Designing a minibinder against a Halobacterium intracellular proteinase inhibitor

Target, the intracellular proteinase inhibitor from Halobacterium: MLDASVTASVVDGDLELAFTVRNTGDEPVECSFRDGQRVDAVAERDDDSERDADEVWRYGDGRLFSMALGTETIPTGGEATFDATWHDPDPGEYRVRVWLAATDADASAETRVSVA

Starting binder: RNHFKFTDEVVRENKPNLEEMLRMFEEGEAEPGEEIPFRVRQDGRIIRDRISQRLLERLLRRVR

Computed backbone of the complex, before any changes:
């Protein structure tokens, strides 16, 4: 069973996300990927707008990924950390959701972050 | 066909992924003389192209 968490911090004007996936089970978990993308992420403004379907940032947009098939194995009791950066976001309050781009495993986490 | 343009900004933004592809050549996962296929999602569309080891080396040297 995979458990996930995400932390967000602003470093030199960029929002840096660290997404951690933990294997709390008794067997290794092998995650399969169709290409070089390991995670994807979205950000939406968190300002009480009733129009909350619009994303203002998507990690996987505009990024180059190899089309090599891949696997990542998370050993029993282990974890894997994946990074994503949102360059120079506008000031605001955001809900950020990150998920593993695996074809055969589900792991996601959400956090709220304030960018000044 | 549309060929993906590697501006300095694009290379810097994608440096880790480009380095990973260069590593595939260096570690023998891709044969010398081959090109690695890649994709980019832009404007709701998937752009597919290929990149050689020589171009990877040139781009990464240029922006370091």
């Amino acid at each position: 069973m995979l458990d996930a968490s995400v932390t967000a911090s602003v470093v030199d004007g960029d929002l840096e996300l660290a997404f951690t996936v933990r294997n709390t089970g008794d067997e290794p978990v092998e995650c399969s990927f169709r290409d070089g993308q390991r995670v994807d992420a979205v950000a939406e403004r968190d300002d009480d707008s009733e129009r909350d379907a619009d994303e203002v940032w998507r990690y996987g947009d505009g990024r180059l990924f190899s089309m090599a098939l891949g696997t990542e194995t998370i050993p029993t009791g282990g974890e894997a950390t994946f990074d994503a950066t949102w360059h120079d976001p506008d000031p605001g309050e955001y809900r950020v959701r990150v998920w593993l781009a695996a074809t055969d495993a589900d792991a996601s986490a959400e956090t709220r972050v304030s960018v000044a | 066909r549309n060929h993906f343009k590697f501006t300095d900004e694009v290379v810097r933004e994608n440096k880790p992924n480009l380095e990973e592809m260069l590593r595939m050549f260096e570690e023998g996962e891709a044969e010398p003389g081959e090109e690695i296929p890649f994709r980019v999602r832009q404007d709701g569309r998937i752009i597919r192209d290929r990149i050689s080891q020589r171009l990877l080396e040139r781009l990464l040297r240029r922006v370091r």

All structures and effects described here are computed predictions, judged at the binding interface, and none is measured.

1. Q: What does Phe38Trp, in the binder's first strand, do?
A: The predicted effect is positive, and this mutant becomes the parent sequence. Both rings rest against target Leu64, and binder Met24 gains a contact with target Ala68. The larger indole may fill the space beside the leucine more fully.

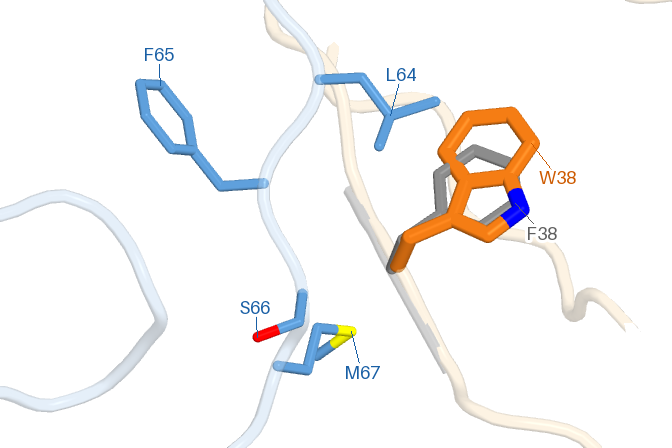
Phe38Trp near target Leu64, Phe65, Ser66 and Met67, with the old side chain gray, the new one orange and target residues blue. These views use one predicted model apiece and draw its polar contacts as dashes; the description keeps to bonds found in a majority of the models.

2. Q: How does Arg39Asn, one step along the strand, fare?
A: Predicted binding is reduced, so the parent sequence stays. Asparagine keeps the backbone hydrogen bond to target Phe65, but loses arginine's packing against that residue, its salt bridge to target Asp35 and its hydrogen bond to target Gln37. It is probably too short to reach these partners.

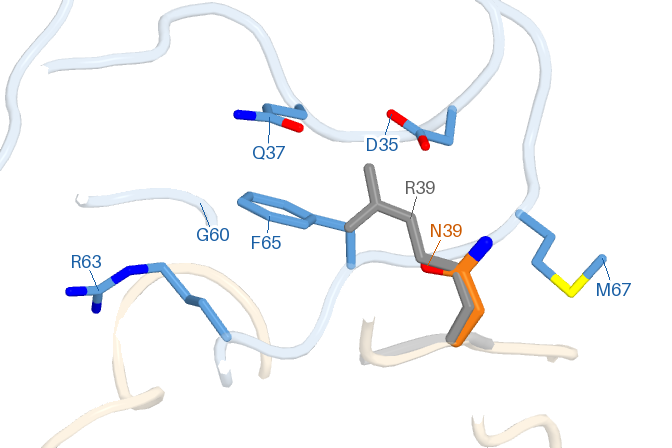
Arg39Asn with target Asp35, Gln37, Phe65 and Met67.

3. Q: What follows from Val40Gln in the same strand?
A: The calculation disfavors it, and valine is retained. Glutamine still touches target Gly62 and Arg63 and adds a hydrogen bond to the glycine's backbone, but binder Met21 loses contact with target Leu64. The new bond may not repay the cost of partly burying a flexible amide in place of valine, which suits strands well.

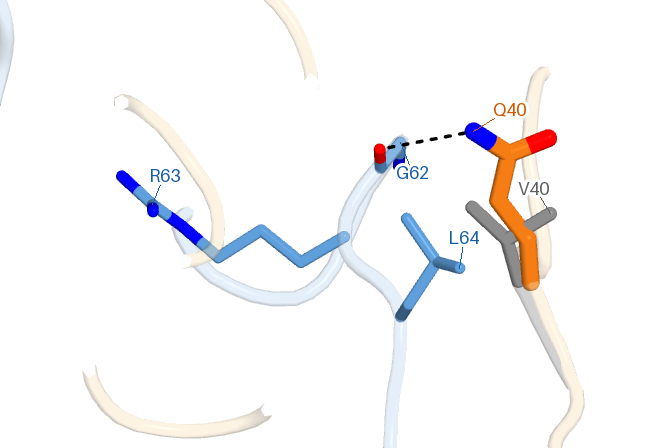
Val40Gln beside target Gly62, Arg63 and Leu64.

4. Q: What is the effect of Arg39Lys?
A: The modelled interaction gets weaker, and the replacement is dropped. Lysine preserves the salt bridge to target Asp35, but neither the hydrogen bond to target Gln37 nor the packing against target Phe65. Positive charge alone therefore seems insufficient here.

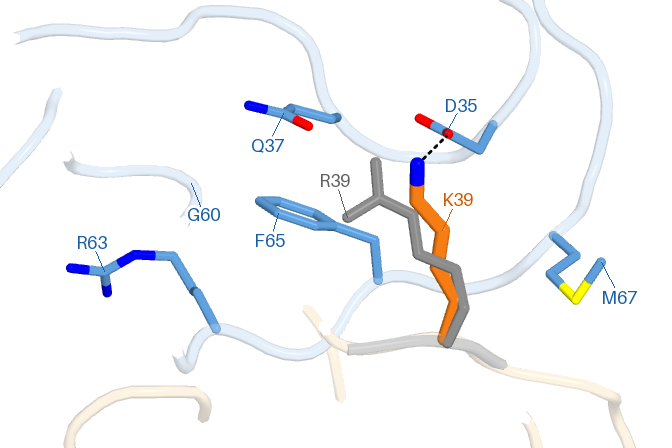
Arg39Lys with target Asp35, Gln37, Phe65 and Met67.

5. Q: How does Asn14Phe, in the binder's first helix, fare?
A: Predicted binding is greatly reduced, so asparagine stays. Its amide forms a hydrogen bond to the backbone of target Leu64. Phenylalanine lies against target Gly62 and Leu64 but cannot make that bond, probably leaving a polar backbone group covered and unpaired.

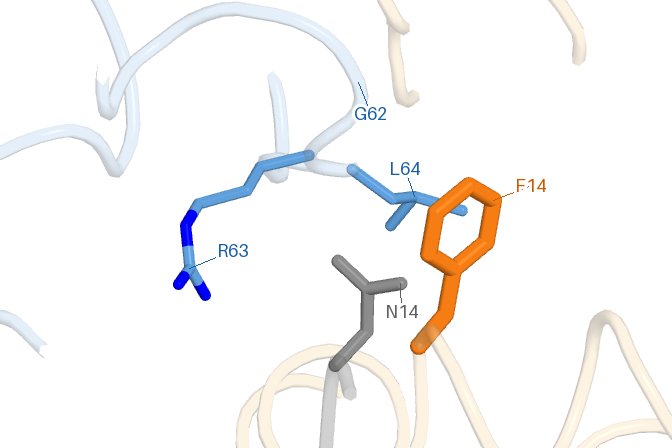
Asn14Phe beside target Gly62, Arg63 and Leu64.

6. Q: What does Asn17Val, a turn further along the helix, do?
A: The predicted effect is strongly negative, and the mutant is set aside. Valine touches target Leu64, but asparagine's hydrogen bond to that residue's backbone and its contact with target Phe65 are gone. Those losses may be compounded by valine's poor fit in helices.

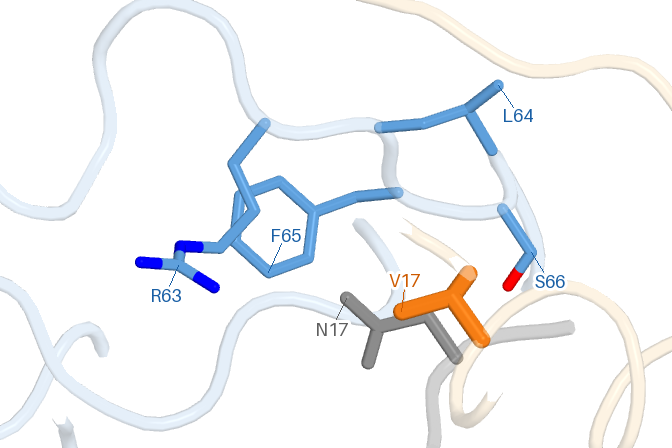
Asn17Val near target Arg63, Leu64, Phe65 and Ser66.

7. Q: What happens with Asn14Val?
A: It is strongly disfavored by the calculation and is not kept. Valine maintains contact with target Leu64 without the hydrogen bond, and binder Asn17 shifts its packing from target Phe65 to Leu64. Since valine is small, excess bulk is unlikely to be the whole problem at binder position 14.

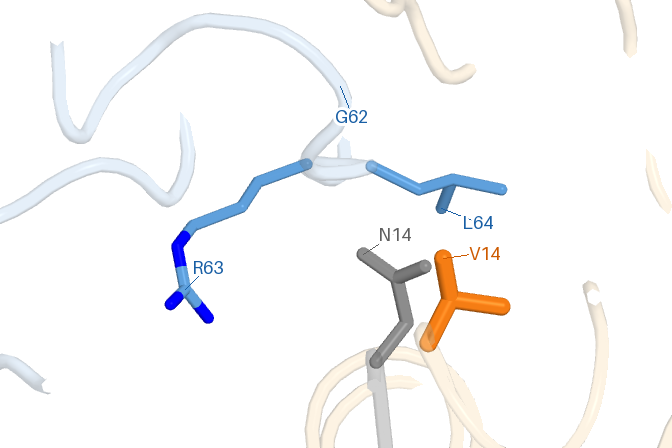
Asn14Val beside target Gly62, Arg63 and Leu64.

8. Q: How does Pro37Ala, in the first strand, compare with the parent sequence?
A: Predicted binding is essentially unchanged, and proline stays. Either residue sits against target Met67 and pairs with it through a backbone hydrogen bond, so the proline ring appears dispensable for this contact.

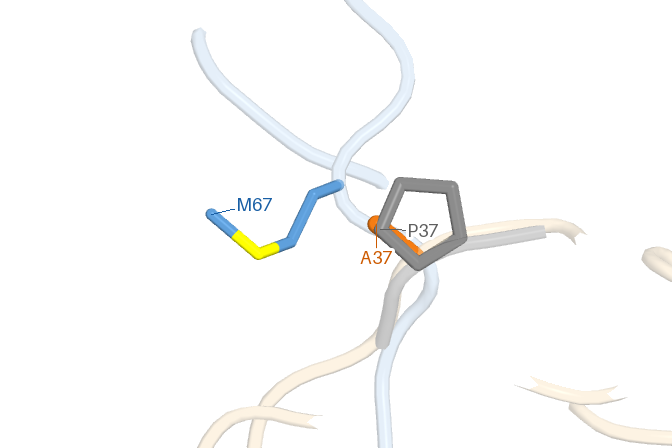
Pro37Ala next to target Met67.

9. Q: What is the effect of Asn14Met?
A: The modelled interaction gets much weaker, leaving the parent sequence in place. Methionine reaches target Arg63 and Leu64, but the hydrogen bond to the leucine's backbone is again missing. Even a flexible hydrophobic chain seems unable to make up for it.

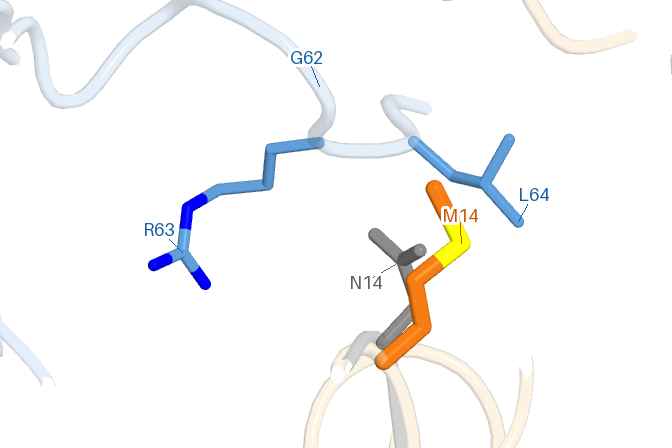
Asn14Met near target Gly62, Arg63 and Leu64, with the old binder laid onto the new pose.

10. Q: What happens with Asn14Ser?
A: Predicted binding is improved, and serine is carried forward. Its hydroxyl preserves the hydrogen bond to the backbone of target Leu64, perhaps with less crowding than the amide. Elsewhere, binder Met21, Met24 and Arg48 lose contact with target Leu64, Ala68 and Met67 respectively, so contacts alone do not explain the gain.

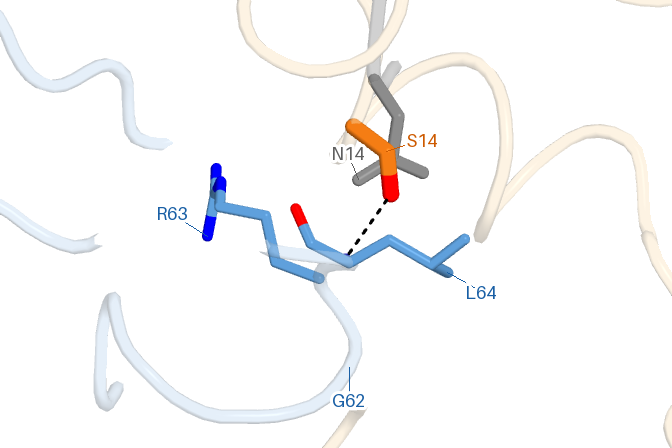
Asn14Ser beside target Gly62, Arg63 and Leu64.

11. Q: What do Glu13Asp and Asn17Lys in the helix and Arg39Tyr in the strand do together?
A: The calculation favors the combination, and all three enter the parent sequence. Binder Asp13 keeps the packing and backbone hydrogen bond with target Arg63 but gives up the salt bridge. Binder Lys17 still touches target Phe65 and bonds to the backbone of target Gly36 instead of Leu64. Binder Tyr39 trades the salt bridge with target Asp35 for a hydrogen bond, while still engaging target Gln37 and Phe65. Binder Arg12 also gains contact with target His87. No single replacement can be given the credit.

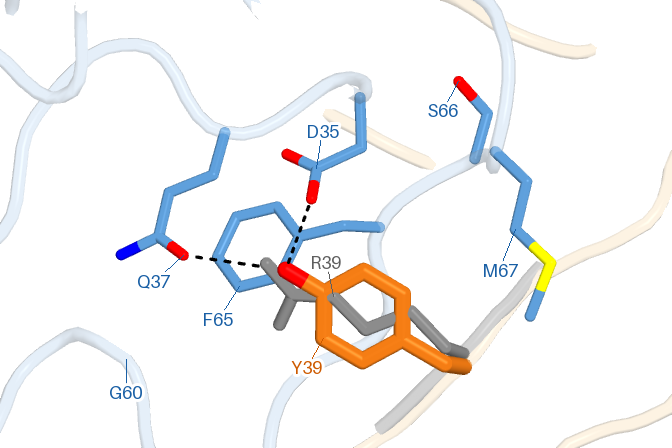
Arg39Tyr with target Asp35, Gln37, Phe65 and Met67.

12. Q: How does Arg12Leu, in the first helix, fare?
A: The predicted effect is strongly negative, so arginine remains. In the parent sequence it lies against target His87, whereas the mutant cannot be placed reliably on the target. A long polar side chain may suit this spot, but the cause is uncertain.

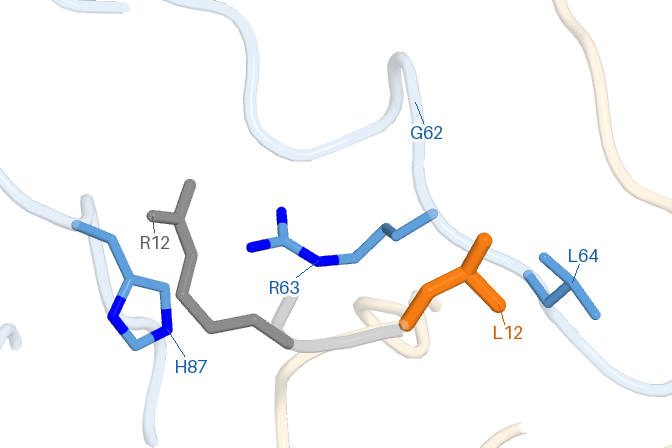
Arg12Leu, laid onto the earlier design's pose, with target Gly62, Arg63, Leu64 and His87.

13. Q: What follows from Arg41Glu in the first strand?
A: Predicted binding is sharply reduced, and the replacement is discarded. The backbone hydrogen bond to target Gly62 survives, but the binder shifts and its Ser14 loses contact with target Arg63. Glutamate may be repelled by nearby target Asp61, the arginine's salt-bridge partner in the starting design.

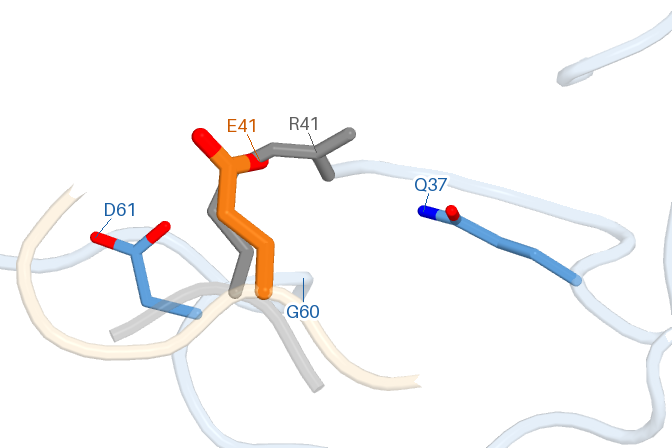
Arg41Glu near target Gln37, Gly60 and Asp61.

14. Q: What does Ser14Val do?
A: The calculation strongly disfavors it, and serine stays. Serine touches target Arg63 and Leu64 and bonds to the leucine's backbone, while the mutant yields no dependable model of the complex. Valine's lack of a hydrogen-bonding group is a plausible cause, consistent with the other nonpolar replacements here.

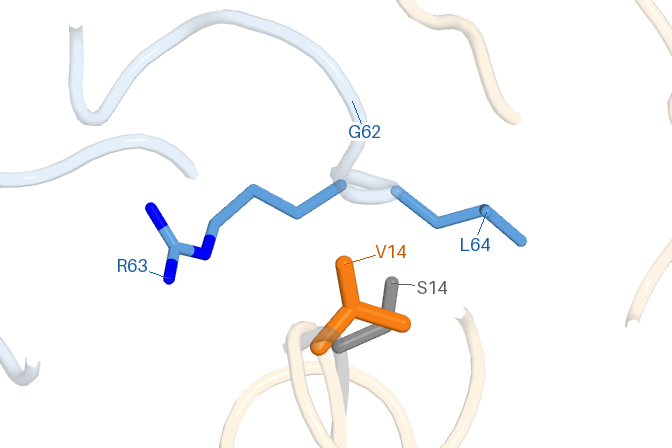
Ser14Val, laid onto the earlier design's pose, beside target Gly62, Arg63 and Leu64.

15. Q: What is the effect of Arg12His?
A: The modelled interaction gets weaker, so arginine is kept. Both side chains touch target His87, leaving the difference unexplained by contacts. Arginine's reach or charge may matter, since neither histidine nor leucine fully reproduces them.

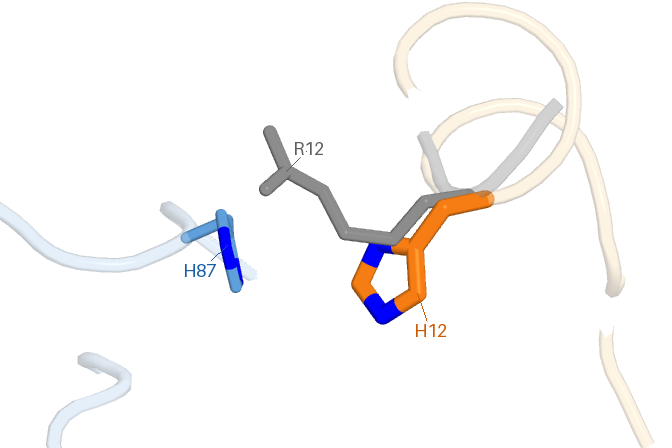
Arg12His next to target His87.

16. Q: How does Phe6Ala, in a binder loop, fare?
A: Predicted binding is greatly reduced, and phenylalanine is retained. Its ring rests on target Leu64, whereas alanine makes no lasting contact with the target. Binder Val10 now touches target Gly62, but this apparently cannot offset the lost hydrophobic cover around the leucine.

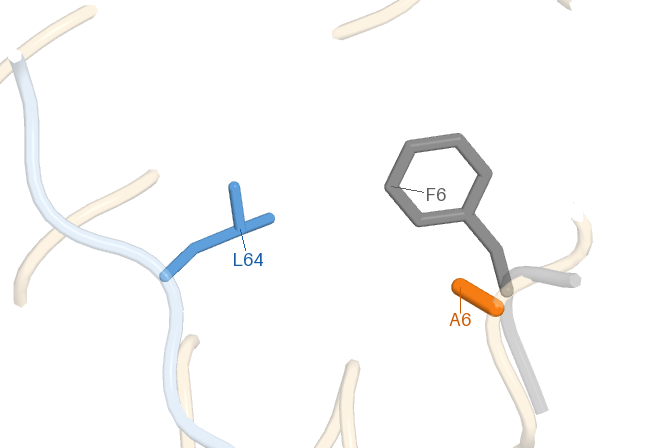
Phe6Ala next to target Leu64.

17. Q: What do Phe4Ile and Phe6Tyr in the loop and Lys17Arg in the helix do together?
A: Their predicted effect is negative, and none is kept. Both loop residues still touch target Leu64. Binder Arg17 exchanges the hydrogen bond to target Gly36 for bonds to target Tyr59 and the Leu64 backbone, but brings its positive charge close to target Arg63. Repulsion or altered loop packing could be responsible, and this mutant cannot separate them.

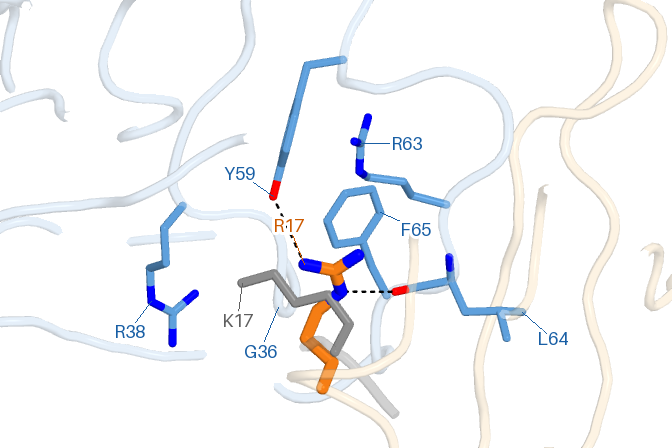
Lys17Arg with target Gly36, Tyr59, Arg63, Leu64 and Phe65.

The best design carries Glu13Asp, Asn14Ser, Asn17Lys, Phe38Trp and Arg39Tyr. Its predicted binding is greatly improved over the start, and its interface is modelled with confidence.

Final binder: RNHFKFTDEVVRDSKPKLEEMLRMFEEGEAEPGEEIPWYVRQDGRIIRDRISQRLLERLLRRVR

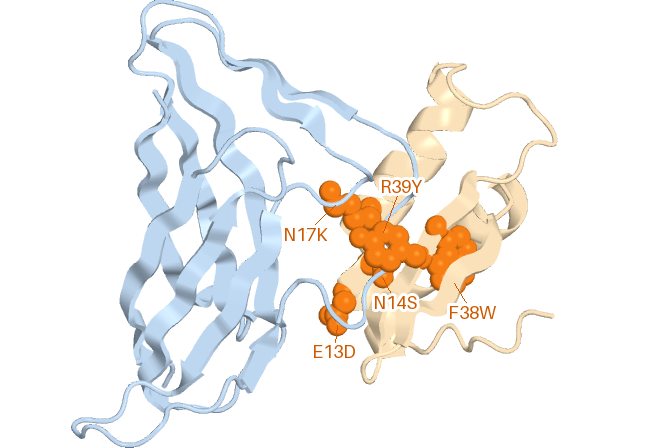
The final complex, with the target pale blue, the binder pale orange and side chains that differ from the start as orange spheres.

The predictions favor a binder that grips the target's loop from Gly62 to Met67 by both backbone and side chains. Binder positions 37, 39 and 41 pair with the backbone of target Met67, Phe65 and Gly62, while binder Phe4, Phe6, Trp38 and Val40 surround target Leu64 with hydrophobic surface. Binder position 14 does best with a small hydrogen-bonding side chain, serine ahead of asparagine. Position 17 appears to suit a polar residue that reaches the target's backbone, and position 39 one that engages target Asp35, Gln37 and Phe65 together, as arginine and tyrosine do. Arginine is preferred among the residues tried at binder positions 12 and 41, while position 37 accepts proline or alanine.

The calculations argue against nonpolar residues at binder position 14, valine at 17, alanine at 6, glutamine at 40 and a negative charge at 41.